Interviewer: What is the target?

Designer: It is a Thermogladius protein containing a DNA-binding domain of the AbrB/MazE/SpoVT family. The binder is an antibody Fv.

Interviewer: The target sequence is: MSQEKKETGEAKESKIEISKLLAIVPPASELKKKETSLKEKRIRVQHDPGVDPSKLKIPSELAKILGVKDGDTVELVVAGKRKFTYTAQVFESNDLNIVLAHPDELVRNGVANNSIATVRKAHA

The starting design is: VH: EVQLLESGGGLVQPGGSLRLSCAASGLTLSSYEMTWVRQAPGKGLEWVSGIEGGSGDEYYADSVKGRFTISRDNSKNTLYLQMNSLRAEDTAVYYCAKENDNYFYIDYWGQGTLVTVSS VL: DIQMTQSPSSLSASVGDRVTITCRSSQGIIKDLAWYQQKPEKAPQSLIYAASNLESGVPSRFSGSGSGTDFTLTISNLQPEDFATYYCQQTFSTRPTFGGGTKVEIK

The predicted pose of the binder on its target:
């Protein structure tokens, strides 16, 4: 059974709001780590042999929502299985639910054409 | 004709368990994202859990995480929701639902099955 | 999670009226928004997908608009059968949350 990560130490967020009230600004290095929001969108990944194997083609409007610029590092996450890391290649598309990737690595890892996945900006 | 038929609802005491089933016909369950959506009496819709088609990845609302488990049996074309450690606030009609491939909205709903958690 | 805020929670209107229901998301969701209609003691039914596309069989008096964070469902020429509760849902993420609903009552 694949579950979203259940932390072994339970979080009691329903009773504790103090951390939000007392969120003293951490050192700048820690703040920069937190600036990379965990914004992500579910999409279908389509195989396209014309895409460079190191790149993921992402619709321009989707890239804006995710905070992704052309050339940024992005992750394609097939939840419960694997993360695949790509360089973003932004393109114009009317279908914001589709990203394009070269098939070789995906096929080797059991990610079929039109598989549902999540795309997000990579953590720094 | 696509049909989603929920069953397994009933009256259960707090702390108890119940398994809901959703038998699908007219579609191959494992080809689609399937979800459970609940509605407490007189209240709005609440997304509870989802399972992705080919990958089988599972997603849960925070209110049920660690207590509920979504699963499917492809040989029976049946979706399940195992509900453990039930609480009074879990009282609701539970709908089985299918998401559309292209736009991820729910295009088919079951009729719902009532779960009542009460002493 | 993406919070969806629906307004108003209820309204009353007369047959023939134009009514407007709003839905706001806590972050940008492009046009990944659906609307559902639920009549009393029935399962919900899809009404609009991708913010503005009518589901098959939905009367043309229903329309949806918006993008980003602000979305609107409009019913022109309200009919007695439009008495129902309407819900928005974001379809952007793998945790597709609903708005709180808007009950439309016919005077």
């Amino acid at each position: 059974m694949s579950q979203e990560k259940k932390e072994t130490g339970e979080a009691k967020e329903s009773k504790i709001e103090i951390s939000k009230l007392l969120a003293i600004v951490p050192p700048a290095s820690e703040l920069k780590k937190k600036e990379t929001s965990l914004k992500e969108k579910r999409i279908r990944v389509q195989h396209d042999p014309g895409v460079d194997p190191s790149k993921l083609k992402i619709p321009s409007e989707l890239a804006k929502i995710l905070g992704v610029k052309d050339g940024d590092t992005v992750e394609l996450v097939v939840a419960g299985k694997r993360k695949f890391t790509y360089t973003a290649q932004v393109f114009e598309s009317n279908d914001l639910n589709i990203v394009l990737a070269h098939p070789d690595e995906l096929v080797r890892n059991g990610v079929a054409n039109n598989s549902i996945a999540t795309v997000r900006k990579a953590h720094a | 004709e696509v049909q989603l038929l929920e069953s397994g609802g009933g009256l259960v005491q707090p702390g108890g368990s119940l398994r809901l089933s959703c038998a699908a016909s007219g579609l191959t369950l494992s080809s689609y994202e399937m979800t459970w959506v609940r509605q407490a009496p007189g209240k709005g819709l609440e997304w509870v859990s989802g399972i992705e088609g080919g990958s089988g990845d599972e997603y849960y609302a925070d209110s049920v995480k660690g207590r509920f488990t979504i699963s499917r049996d492809n040989s029976k074309n049946t979706l399940y929701l195992q509900m453990n450690s039930l609480r009074a606030e879990d009282t609701a009609v539970y709908y089985c639902a299918k998401e559309n491939d292209n736009y991820f909205y729910i295009d088919y709903w079951g009729q719902g099955t009532l779960v009542t958690v009460s002493s | 999670d993406i919070q969806m805020t629906q307004s108003p929670s209820s309204l009353s209107a007369s047959v023939g009226d134009r009514v407007t229901i709003t839905c706001r998301s806590s972050q940008g969701i492009i046009k990944d928004l659906a609307w559902y209609q639920q009549k009393p003691e029935k399962a919900p039914q899809s009404l609009i997908y991708a913010a503005s596309n009518l589901e098959s069989g939905v009367p043309s008096r229903f329309s949806g608009s918006g993008s980003g964070t602000d979305f609107t469902l409009t019913i022109s020429n309200l009919q007695p059968e439009d008495f129902a509760t309407y819900y928005c849902q974001q379809t952007f993420s793998t945790r597709p949350t609903f708005g709180g609903g808007t009950k439309v009552e016919i005077k």

Where is the site?

Designer: It centers on a positively charged strand, K41 to R44 of the target, with I116 on another strand, I65 in a helix, and A79 and N97 in loops. Antibody residues are labeled VH or VL and numbered sequentially along each chain; unlabeled residues are the target's. The structures here are modeled, so every effect on binding is a prediction rather than a measurement.

Interviewer: Taking the starting design as the baseline, what does VH F104I do?

Designer: VH F104, in CDR-H3, rests against R42, I43 and N97. The mutation is predicted to be severely damaging, and the mutant has no reliable pose. A smaller, branched side chain probably cannot replace the ring's broad surface.

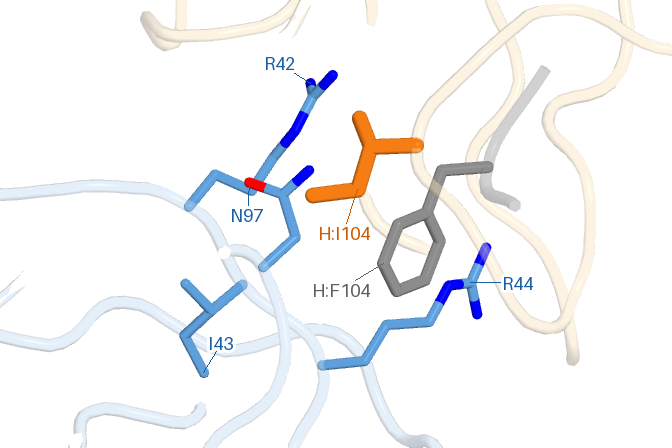
VH F104I is shown with R42, I43, R44 and N97, with the old side chain gray, the new one orange and target residues blue. Each close-up shows one of several predicted models, with close polar atoms joined by dashes; the description keeps to bonds found in a majority of the models.

Interviewer: What about VL S93W?

Designer: VL S93, in CDR-L3, hydrogen-bonds to R42 through its backbone. Computed binding goes down. The mutant's placement is uncertain, but tryptophan may be too bulky here.

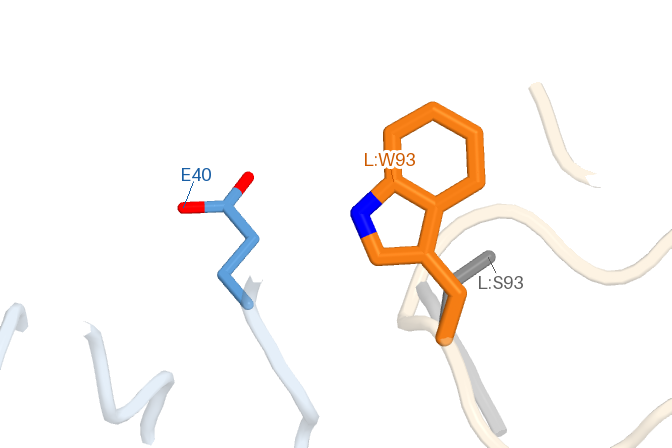
VL S93W is overlaid on the baseline pose beside E40.

Interviewer: And VH E99M together with VL F92E?

Designer: VH E99, in CDR-H3, forms a salt bridge with R42. VL F92 lies against E40, K41 and I65, and its backbone bonds to that of R42. The pair is predicted to impair binding, and no dependable pose emerges. Losing the bridge or putting an acid near E40 could each hurt, and this mutant cannot separate them.

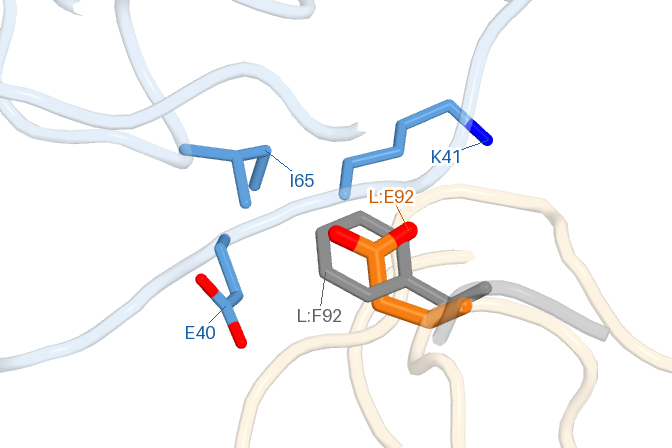
VL F92E is overlaid on the baseline pose with E40, K41 and I65.

Interviewer: How does VH S55G fare?

Designer: VH S55, in CDR-H2, has no lasting contact with the target. The mutation is predicted to be tolerated, and the baseline stays. The pose differs, but glycine makes no steady contact either, so there may be little to lose.

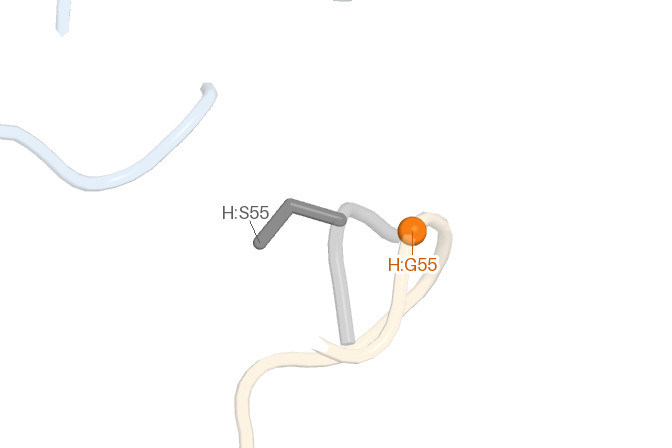
VH S55G is shown with the baseline laid onto the mutant's pose and no target residue close enough to draw.

Interviewer: And VH E58D, in the same loop?

Designer: VH E58 also lacks a steady partner. The predicted effect is neutral. The pose shifts, and aspartate keeps the charge without engaging the target, which probably explains the indifference.

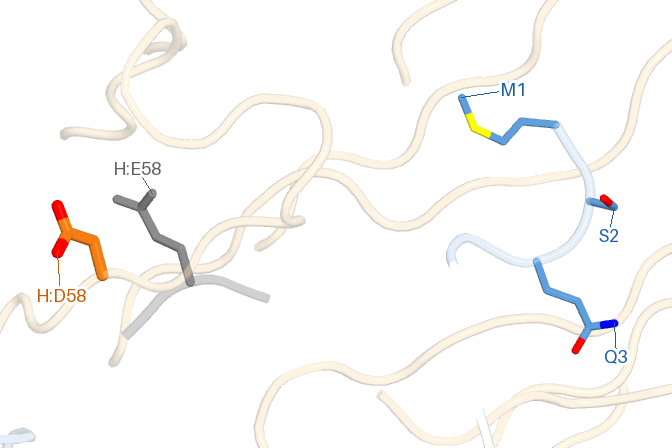
VH E58D is shown with M1, S2 and Q3.

Interviewer: What happens with VH E33F?

Designer: VH E33, in CDR-H1, sits against I116. Computed binding goes up sharply, and this mutant becomes the baseline. Phenylalanine also contacts I116, while the pose shifts and VL S93 loses its backbone bond to R42. A nonpolar ring likely suits isoleucine better than a carboxylate, which is costly to take out of water.

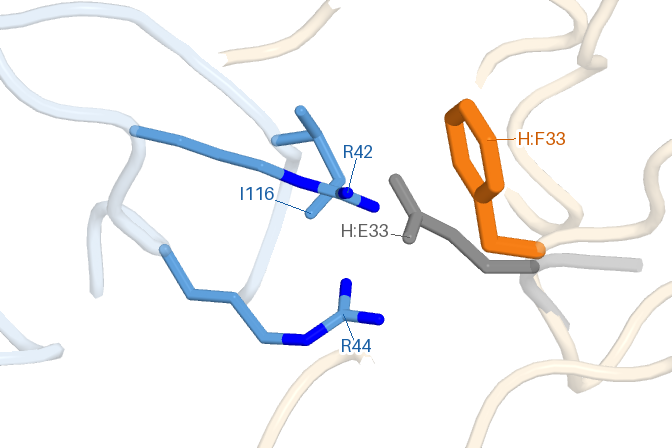
VH E33F is shown with R42, R44 and I116.

Interviewer: What does VH Y59Q do?

Designer: VH Y59, in CDR-H2, leans on A79. The predicted effect is strongly negative. The pose moves and glutamine finds no stable contact, suggesting that a flexible polar chain covers this loop poorly compared with a ring.

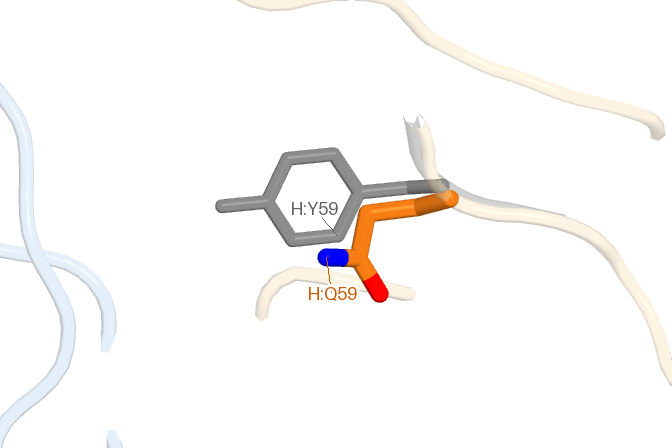
VH Y59Q is shown with the baseline laid onto the mutant's pose and no target residue close enough to draw.

Interviewer: And VH E52D?

Designer: In the baseline, VH E52 of CDR-H2 forms a salt bridge with R44, touches I116 and hydrogen-bonds to its backbone. Shortening it is predicted to be advantageous, so the mutation joins the baseline. Aspartate retains only the hydrogen bond, so the contacts do not explain the gain. Perhaps a shorter chain gives up less freedom in making that bond.

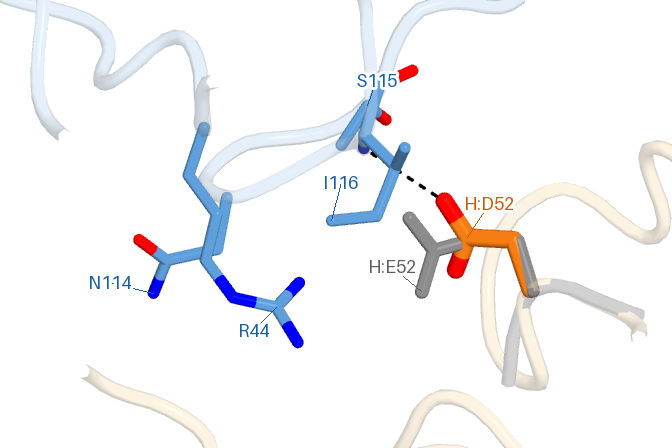
VH E52D is shown with R44, N114, S115 and I116.

Interviewer: What about VH Y59P?

Designer: The tyrosine still rests on A79. Proline is predicted to impair binding. It makes no steady contact, though in the shifted pose VH D52 gains a salt bridge with R44 and VH S55 bonds to the backbone of I116. Those gains apparently fail to offset losing the tyrosine.

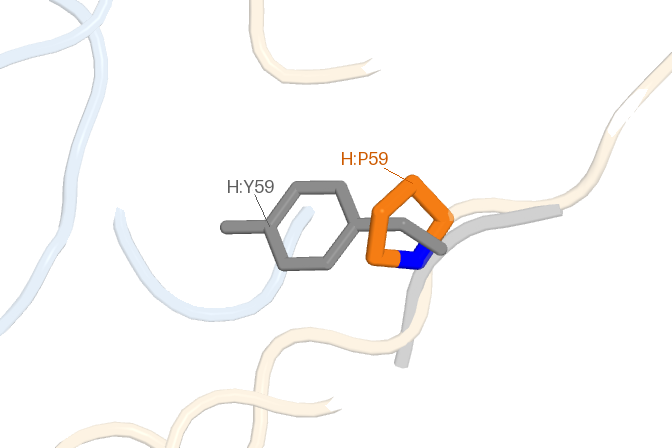
VH Y59P is shown with the baseline laid onto the mutant's pose and no target residue close enough to draw.

Interviewer: How about VL S93Q?

Designer: VL S93 now only grazes R42. Computed binding is essentially unchanged, so serine stays. The pose shifts and glutamine hydrogen-bonds to the backbone of E40. A flexible side chain seems to fit here, but its bond may merely replace one with water.

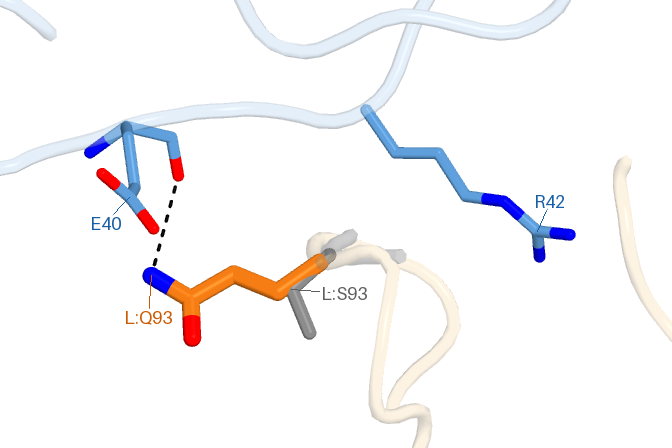
VL S93Q is shown with E40 and R42, with the baseline laid onto the mutant's pose.

Interviewer: What does VH F104W do?

Designer: VH F104 now nestles among R42, I43, R44, N97 and I116. The predicted effect is negative. Tryptophan keeps most of those neighbors but loses R44 as the pose shifts. Together with the isoleucine mutant, this suggests a space that fits phenylalanine's size and shape.

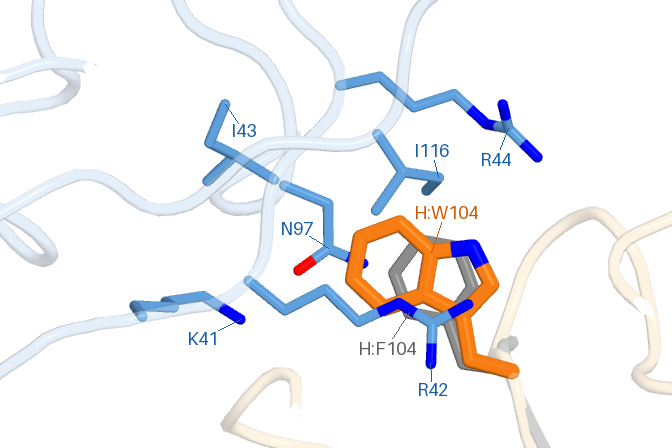
VH F104W is shown with K41, R42, I43, R44, N97 and I116, with the baseline laid onto the mutant's pose.

Interviewer: And VH D52I with VH Y59A?

Designer: VH D52 bonds to the backbone of I116, and VH Y59 covers A79. Computed binding goes down steeply. Isoleucine only brushes I116 and alanine has no steady contact, although VH D57 gains a bond to the backbone of G80 in the shifted pose. Both losses plausibly matter, but their shares are unknown.

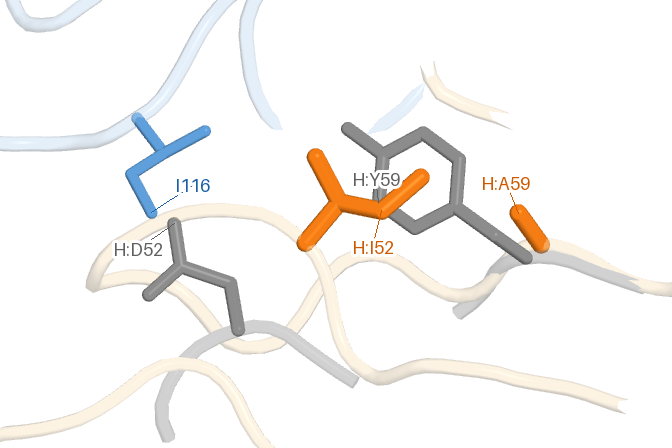
VH D52I and VH Y59A are shown with I116, with the baseline laid onto the mutant's pose.

Interviewer: What about VH D101N with VL T91V?

Designer: VH D101, in CDR-H3, hydrogen-bonds to R44 through its backbone, and VL T91, in CDR-L3, lightly touches R42. The pair is predicted to improve binding, and both enter the baseline. Asparagine keeps the backbone bond and adds side-chain hydrogen bonding and close contact with R44, while valine still just skims R42. A snugger fit to R44 or a less polar VL 91 could be responsible, but neither mutation appears alone.

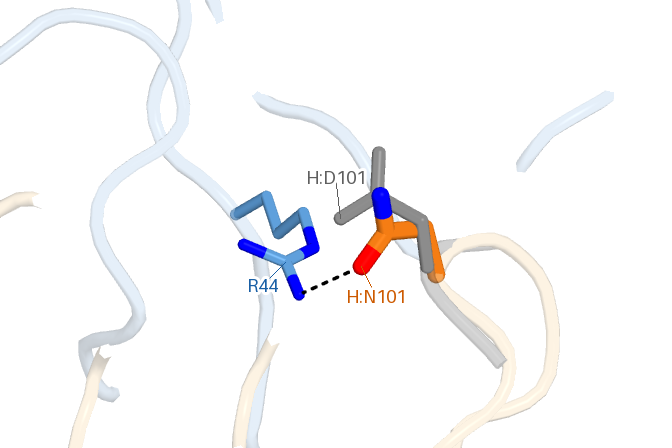
VH D101N is shown with R44.

Interviewer: How does VL I30L fare?

Designer: VL I30, in CDR-L1, lies against K41 and I65. The swap is predicted to be tolerated, with no gain, so isoleucine remains. Leucine touches the same residues, suggesting that either nonpolar shape serves.

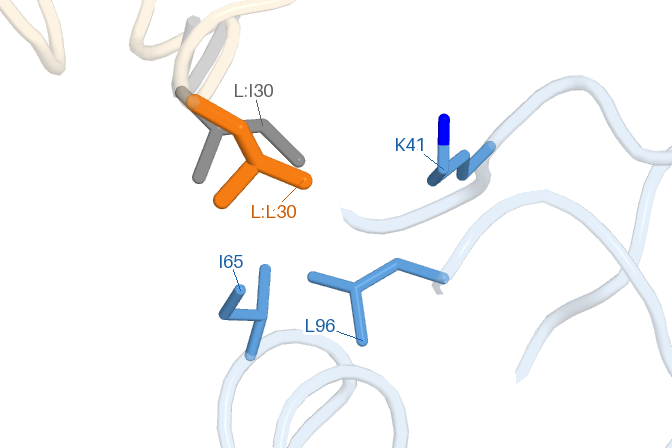
VL I30L is shown with K41, I65 and L96.

Interviewer: And VH N102R?

Designer: VH N102, in CDR-H3, bonds to N97 through its backbone. Computed binding stays about level, and the baseline is kept. Arginine preserves that bond, lies against D95 in a salt bridge and hydrogen-bonds to the backbone of N94. The cost of ordering and dehydrating a long, charged chain may cancel these additions.

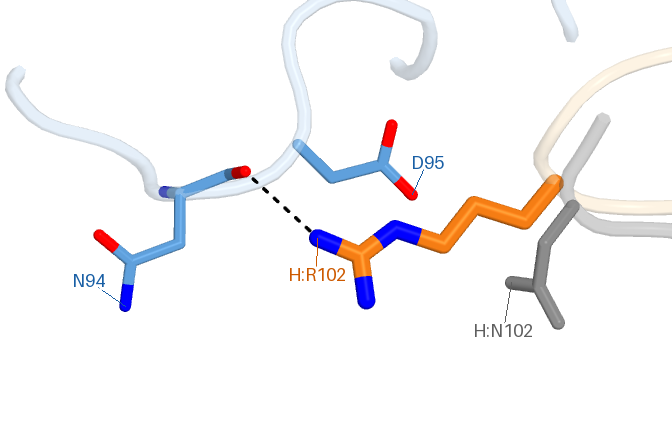
VH N102R is shown with N94 and D95.

Interviewer: What happens with VH F33D and VL D32Y?

Designer: VH F33 contacts I116, and VL D32, in CDR-L1, forms a salt bridge with K41. The combination is predicted to be highly damaging, and the mutant cannot be placed reliably. It returns an acid to the position facing I116 and removes the charge partner of K41, and either could contribute.

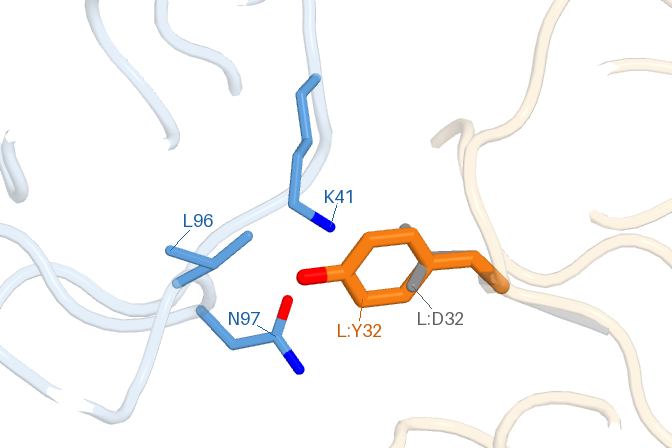
VL D32Y is overlaid on the baseline pose with K41, L96 and N97.

Interviewer: Which design is best overall?

Designer: It is the one carrying VH E33F, VH E52D, VH D101N and VL T91V. Its predicted binding is far better than that of the starting design, and its interface is modeled with confidence.

Its sequence is: VH: EVQLLESGGGLVQPGGSLRLSCAASGLTLSSYFMTWVRQAPGKGLEWVSGIDGGSGDEYYADSVKGRFTISRDNSKNTLYLQMNSLRAEDTAVYYCAKENNNYFYIDYWGQGTLVTVSS VL: DIQMTQSPSSLSASVGDRVTITCRSSQGIIKDLAWYQQKPEKAPQSLIYAASNLESGVPSRFSGSGSGTDFTLTISNLQPEDFATYYCQQVFSTRPTFGGGTKVEIK

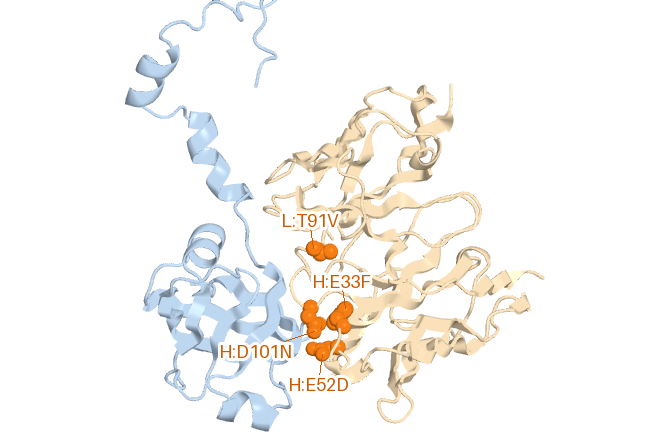
The final complex is shown with the target pale blue, the binder pale orange and the side chains that differ from the start as orange spheres.

Interviewer: So what does this target want from a binder?

Designer: The predictions favor well-fitted aromatic rings: phenylalanine at VH 33 against I116, phenylalanine at VH 104 along R42 to R44, and tyrosine at VH 59 on A79. They favor aspartate at VH 52 for the backbone of I116, and asparagine at VH 101 beside R44, at least when paired with valine at VL 91. Isoleucine or leucine serves at VL 30, against K41 and I65.

The best model also pairs VH E99 with R42 and VL D32 with K41, and lays VL F92 along that strand. These seem worth keeping, though they change only in double mutants. VH D57 forms a salt bridge with R82 but is never varied.

The predictions argue against an acid at VH 33, a smaller or larger side chain at VH 104, removing the ring at VH 59, and tryptophan at VL 93. Extra polar contacts from VL 93 or VH 102 bring no predicted gain, so fit appears to matter more than added bonds.